# Designing a minibinder for a TPM domain-containing protein

The target is a TPM domain-containing protein from Actinomycetota.

Target sequence: MAGELKPLRARQERQVGRAVHEAEESTGLQICVYLGPGGEDPRRHAEQLFVTRGLHERPAVLVLVAPDARQVEIVTAADARQRVTDADAQGVVTLMTQRFAAGDLIGGLLAGIAKIADAAGPGQGSGEELPDLLQG

Starting binder sequence: QRLSVDERFERLKALARERYPRAAEIIFRLEREGRARGDAERVLRAAESFFRYLERVGGDDALGPRRDPHR

This is the structural model for those sequences.
């Protein structure tokens, strides 16, 4: 257990998973949340996860969250970027890091997911298969 | 079967560096991580898929802006 983030409790994990699933259903995007260490370069870590998980193949958004370091990185597939713009992603990062700084991990996660869905707006058809919460 | 995982990676890296220099760093990092974990073949397939994505979208906007102020 030394040096690792503790996983969410089971209830919290289900709560985040449901929020991701609802966001995917409403927007049609694939949304993946990774909760774990950011590493030396959180942006590069997020980019590698994005590619290795195949998210580039669909309209997708990856959110990497390292809450102890107050780090959030968001990677969007090109097919999703007109819906979740770079400015939208920055707003999500700001919201989440403010909540993490206040000690509200679960609230930050839920609010961030909801803000992505609000930015993307309604859509159909592509994101229904994977409520992805990944914990390192 | 004629090209090893290493040879396929080198060819992919050369193409990526030539055509999509901003995105090629991702492929270089994938190779390093795959070798470190003994998972190079799976990671090669992911990198090949990513290269096809780069070709489809035109490359430079593939993952959005970097947030490193020196780049």
């Amino acid at each position: 257990m030394a040096g690792e983030l503790k996983p969410l409790r089971a209830r919290q994990e289900r709560q985040v998973g449901r929020a991701v699933h609802e966001a995917e259903e409403s927007t049609g995007l694939q949304i993946c949340v990774y909760l774990g260490p950011g590493g030396e370069d959180p942006r590069r870590h997020a980019e590698q996860l994005f590619v290795t998980r195949g998210l580039h193949e669909r309209p997708a958004v990856l959110v990497l969250v390292a809450p102890d370091a107050r780090q959030v990185e968001i990677v969007t597939a090109a097919d999703a970027r007109q819906r979740v713009t770079d400015a939208d992603a920055q707003g999500v990062v700001t919201l989440m890091t403010q909540r993490f700084a206040a000690g509200d991990l679960i609230g930050g996660l839920l609010a961030g997911i909801a803000k992505i869905a609000d930015a993307a707006g309604p859509g159909q058809g592509s994101g229904e298969e994977l409520p992805d919460l990944l914990q390192g | 079967q004629r090209l090893s995982v290493d040879e396929r990676f080198e060819r992919l890296k050369a193409l990526a560096r030539e055509r999509y220099p901003r995105a090629a760093e991702i492929i270089f990092r994938l190779e390093r991580e795959g070798r470190a974990r003994g998972d190079a073949e799976r990671v090669l397939r992911a990198a090949e898929s990513f290269f096809r994505y780069l070709e489809r979208v035109g490359g430079d906007d593939a993952l959005g802006p970097r947030r490193d102020p020196h780049r």

Every structure and binding outcome here comes from prediction, and none has been measured.

1. Tyr53, in the binder's third helix, rests against target His56 and Ala78 and hydrogen-bonds to the Ala78 backbone. Is predicted binding diminished in the Y53H mutant? Yes, greatly. His53 packs against target His56 and bonds to its backbone, but misses Ala78. Binder Arg56 and Val57 also lose hold of target Asp79 and Ala78, respectively. The shorter ring probably cannot span this patch.

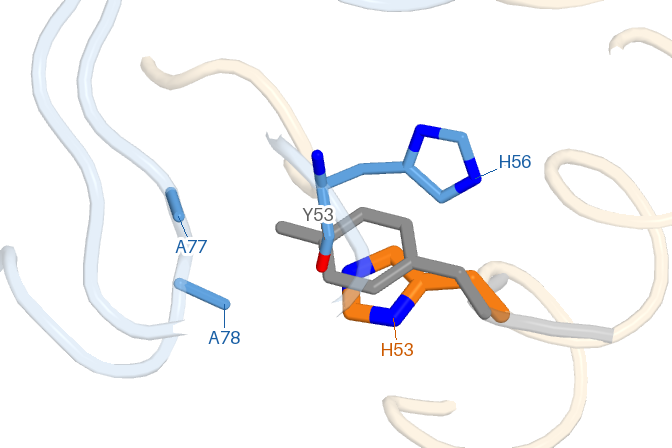
Y53H beside target His56, Ala77 and Ala78, with the old side chain gray, the new one orange and target residues blue. Only one of the repeated predictions is pictured each time, with dashes for its possible hydrogen bonds; only those that persist from model to model count as bonds in the text.

2. Binder Arg56 forms a salt bridge with target Asp79, while Arg67, in the binder's tail loop, lies near the like-charged target Arg43. Is R56M/R67Q predicted to hold on as well as the incumbent, still the starting design? Yes, about as well, and the incumbent stays. Met56 finds no steady partner, but Gln67 bonds to the target Ile74 backbone and packs against Ile74, Gln90 and Val93. A gain in the tail may offset the lost bridge.

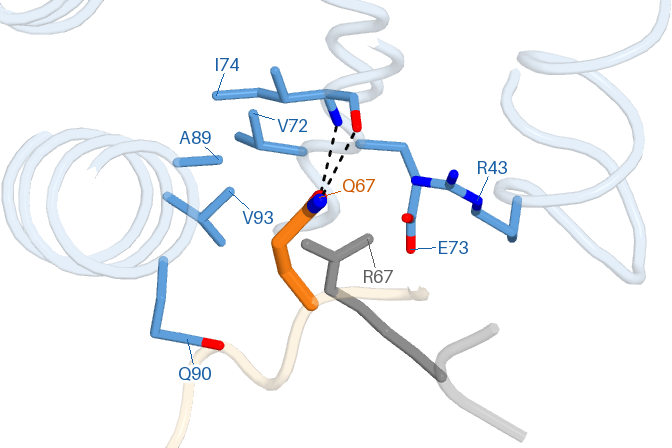
R67Q near target Arg43, Ile74, Gln90 and Val93, with the old binder laid onto the new pose.

3. Ser49, in the binder's third helix, hydrogen-bonds to target His56 and Glu57. Would S49R be a gain or a loss for binding? A predicted loss. Arg49 forms a salt bridge with target Glu57 but gives up the bond to His56. A small hydroxyl that reaches both partners seems to fit better than a long, charged chain.

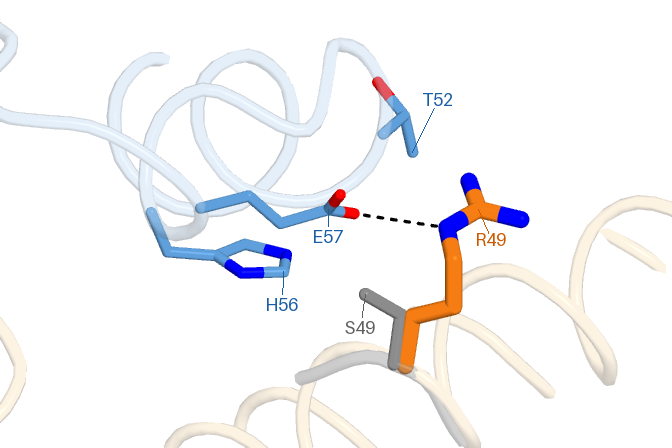
S49R beside target Thr52, His56 and Glu57.

4. Binder Tyr53 offers a ring to target His56 and Ala78 and a hydroxyl to the Ala78 backbone. At a best estimate, does Y53F strengthen, weaken or preserve binding? It weakens it, by this prediction. Phe53 lies against target His56 and Ala77 but cannot make that hydrogen bond. New bonds from binder Arg56 and Ala62 do not compensate, suggesting that the hydroxyl itself matters.

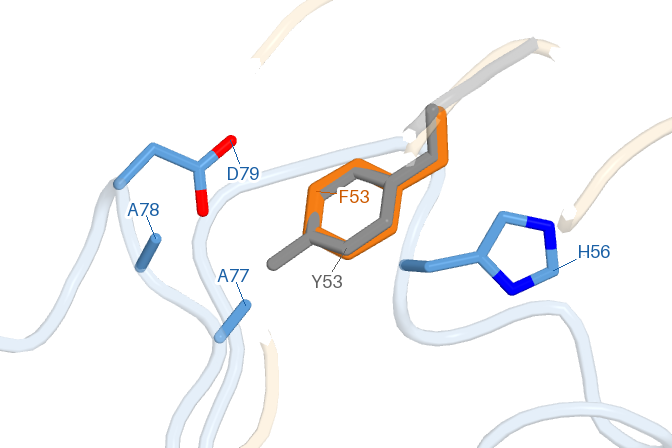
Y53F with target His56, Ala77, Ala78 and Asp79.

5. Phe50, in the binder's third helix, presses against target Val51 and His56, and its backbone bonds to His56. If the incumbent acquires F50R, which way is binding expected to move? Sharply downward. The mutant cannot be placed reliably on the target, so there are no contacts to interpret. Putting a charge where a ring covers Val51 plausibly disrupts a nonpolar anchor.

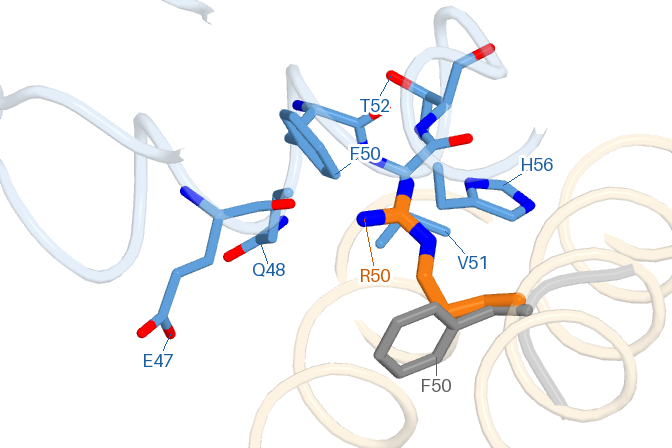
F50R laid onto the earlier design's pose, near target Phe50, Val51 and His56.

6. Ala23, in the loop before the binder's second helix, has no lasting contact with the target. Is predicted binding diminished by A23W? No, it is enhanced, and this mutant becomes the incumbent. Trp23 only grazes target Glu47, and binder Leu30 loses its packing against target Gln48. These contacts do not explain the improvement.

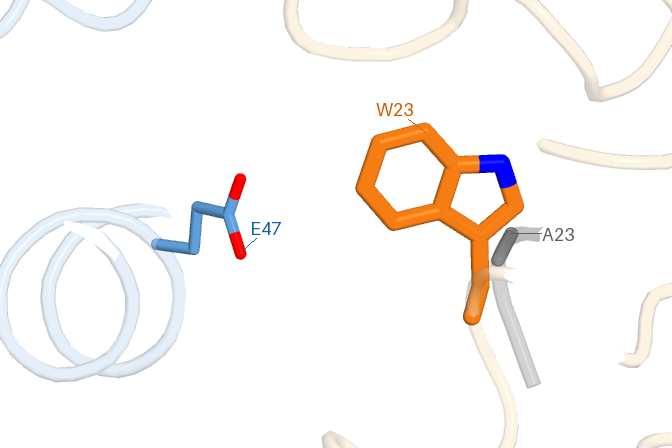
A23W beside target Glu47.

7. Arg56, in the binder's third helix, pairs with target Asp79. Does the R56Y mutant hold on as well as the incumbent? No, it is predicted to hold on less well. Tyr56 makes no stable contact, although binder Leu30 settles back against target Gln48. Losing the charge pair is the likely cost.

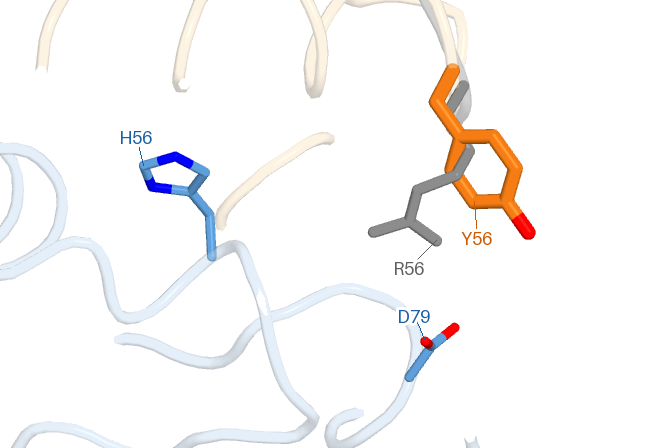
R56Y near target His56 and Asp79.

8. Gly64, in the binder's tail, lightly brushes target Arg43, Thr76, Arg81 and Asp86. Would G64D be a gain or a loss? A large loss in predicted binding. Asp64 hydrogen-bonds to target Thr76 and, through its backbone, to Arg43, but it also sits close to Asp86. Repulsion between the two carboxylates probably outweighs the new bonds.

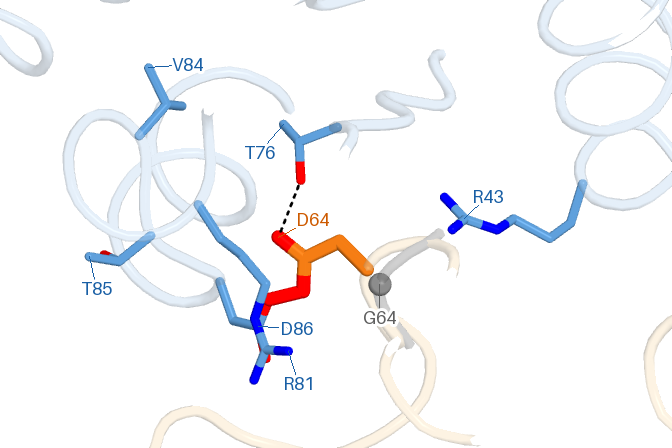
G64D among target Arg43, Thr76, Arg81 and Asp86.

9. Pro69, near the binder's end, has no regular partner on the target. Should P69N strengthen, weaken or preserve binding? It roughly preserves it, by this prediction, and the change is not kept. Asn69 finds no partner either, so this position appears to lie outside the interface.

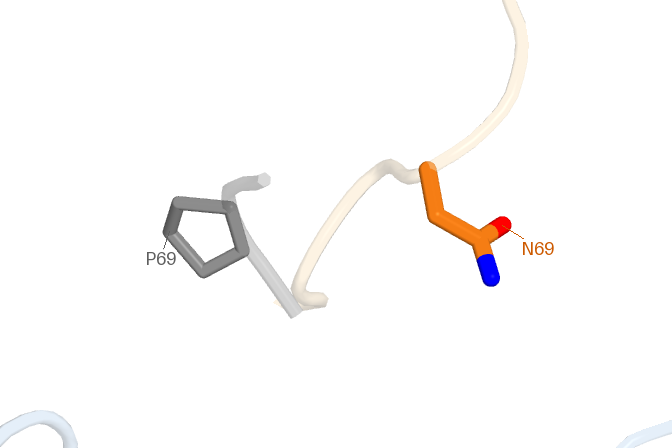
P69N, with the old binder laid onto the new pose and no target residue close enough to draw.

10. Binder Arg56 still bridges to target Asp79. Suppose the incumbent acquires R56A: which way does modelled binding move? Downward. Ala56 does not engage the target. Since small alanine and bulky tyrosine both do worse, the missing salt bridge is a likelier cause than size. Methionine's even result may then reflect help from the accompanying R67Q.

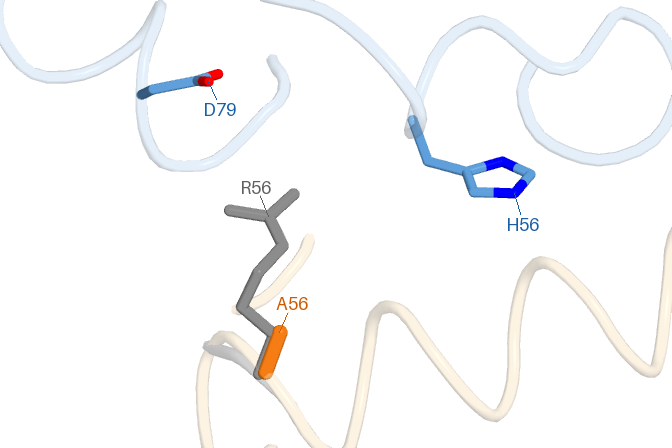
R56A near target His56 and Asp79.

11. The backbone of Ala62, in the binder's tail, hydrogen-bonds to target Arg81. Is predicted binding diminished in the A62I mutant? Yes, severely. Ile62 loses that bond and merely skims target Thr76, Ala78 and Arg81. Binder Leu30 gains packing, but binder Phe50 loses its backbone bond to target His56. The branched side chain may keep the loop from seating properly.

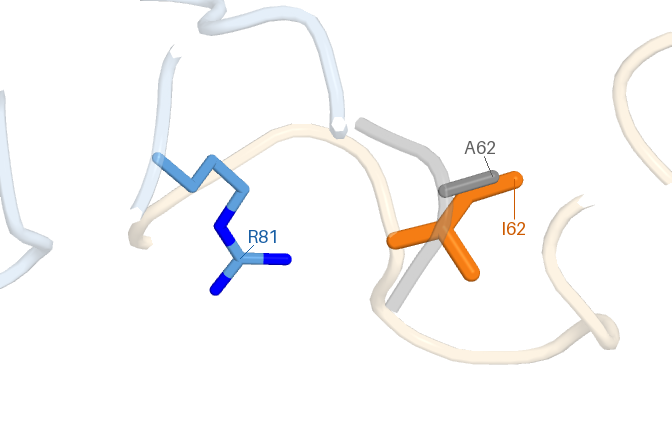
A62I beside target Arg81.

12. Leu30, in the binder's second helix, makes only glancing contact with target Gln48, Val51 and Thr52. Does L30Y hold on as well as the incumbent? No, its predicted hold is far weaker. Tyr30 packs against target Val51 and Thr52 and bonds to the Val51 backbone, yet binder Glu33 and Phe50 lose their respective bonds to target Gln48 and His56. The larger ring may push the helices out of position.

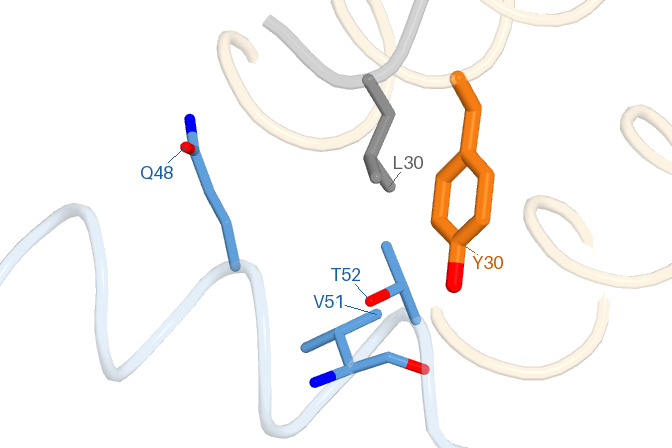
L30Y with target Gln48, Val51 and Thr52.

13. Ala46, in the binder's third helix, just reaches target Val51 and His56, and binder Gly64 sits loosely by target Arg43, Thr76, Arg81 and Asp86. Would A46T/G64S be a gain or a loss? A predicted gain, and both changes join Trp23 in the incumbent. Thr46 packs against target Val51. Ser64 hydrogen-bonds to target Arg43 and the Ile74 and Thr76 backbones, and nestles against Thr76 and Arg81. Binder Ala62 switches its backbone bond from target Arg81 to Ala78. Serine plausibly supplies bonds without aspartate's repulsion, but neither change can be credited alone.

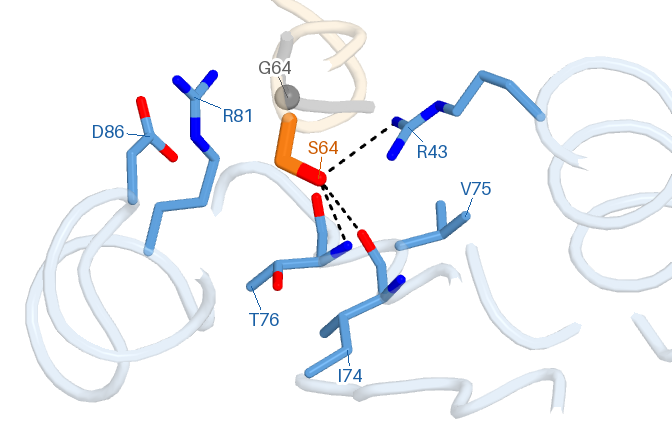
G64S among target Arg43, Ile74, Thr76, Arg81 and Asp86.

14. Binder Ser49 bonds to target His56 and Glu57, and binder Ala62 pairs backbone to backbone with target Ala78. What is the best estimate for S49A/A62G: stronger, weaker or preserved binding? Weaker, as computed. Ala49 only leans on target Glu57, and Gly62 scarcely meets Ala77, Ala78 and Arg81. The lost hydroxyl, a more flexible loop, or both could be responsible.

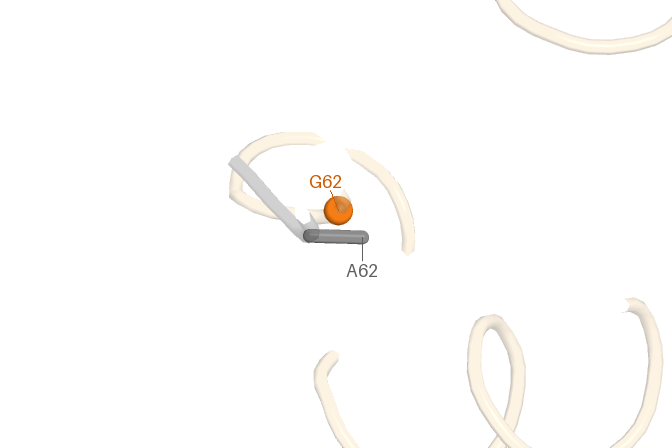
A62G, with no target residue close enough to draw.

15. Binder Arg67 now lies against target Gln90. If the incumbent acquires R67I, which way is binding expected to move? Upward, and the change is carried forward. Ile67 covers Ala89, Gln90 and Val93 on a target helix. The backbones of binder Ile26 and Asp68 gain bonds to target Gln48 and Gln90, respectively, while binder Ser64 loses its side-chain bond to target Arg43. The alanine and valine of this patch probably favor a nonpolar partner.

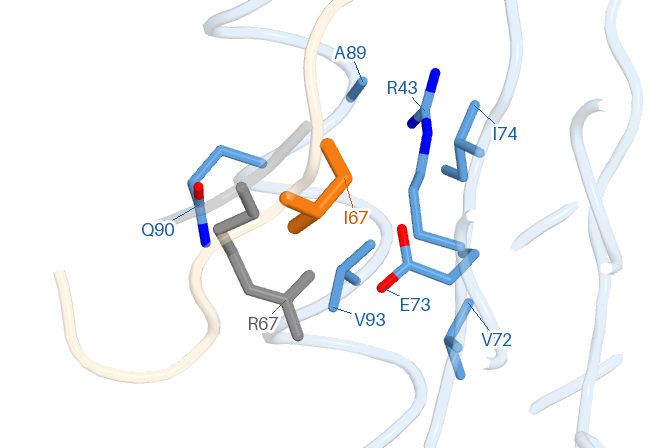
R67I near target Ile74, Ala89, Gln90 and Val93.

16. Asp61, in the binder's tail, bonds through its backbone to target Arg81. Is predicted binding diminished by D61R? No, it is about the same, and the incumbent stays. Arg61 keeps only faint contact with target Arg81, and binder Thr46 loses its packing against target Val51. Tolerance of a reversed charge suggests that this side chain contributes little.

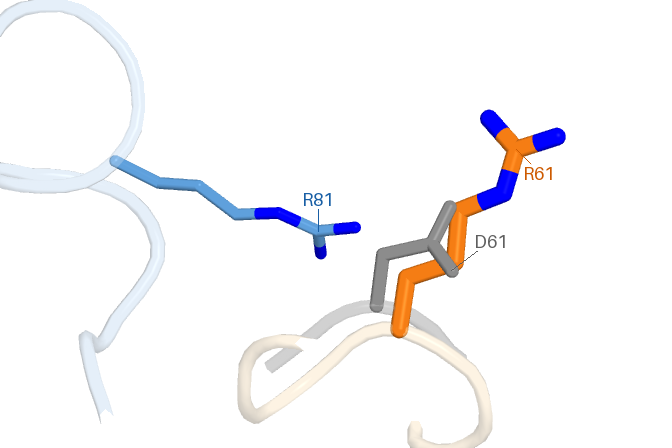
D61R beside target Arg81.

The best design overall carries A23W/A46T/G64S/R67I. It is predicted to bind far better than the starting design, with a confidently modelled interface.

Final binder sequence: QRLSVDERFERLKALARERYPRWAEIIFRLEREGRARGDAERVLRTAESFFRYLERVGGDDALSPRIDPHR

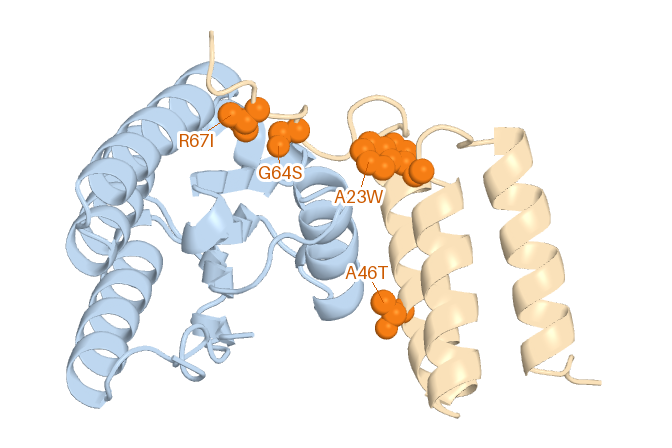
The whole final complex, with the target pale blue, the binder pale orange and side chains that differ from the start as orange spheres.

The predictions favor a binder anchored by its third helix. That means an aromatic Phe50 against target Val51 and His56, a small polar Ser49 bonding to His56 and Glu57, a Tyr53 whose hydroxyl reaches the Ala78 backbone, and a positive Arg56 opposite Asp79.

In the binder's tail, they favor alanine at 62 and a nonpolar side chain at 67 for target Ala89 and Val93. A small, neutral hydrogen-bonding serine at 64 is favored together with threonine at 46, and tryptophan at 23 helps for unclear reasons. Binder Ile26 and Leu63 add packing around target Glu47, though neither is varied, while positions 61 and 69 tolerate the changes tried.

The predictions argue against placing a negative charge near target Asp86, putting arginine at binder position 49 or 50, adding bulk at 30 or 62, and removing the Tyr53 hydroxyl or the Arg56 charge. A new contact is not enough when it comes with repulsion or displaces bonds the interface already has.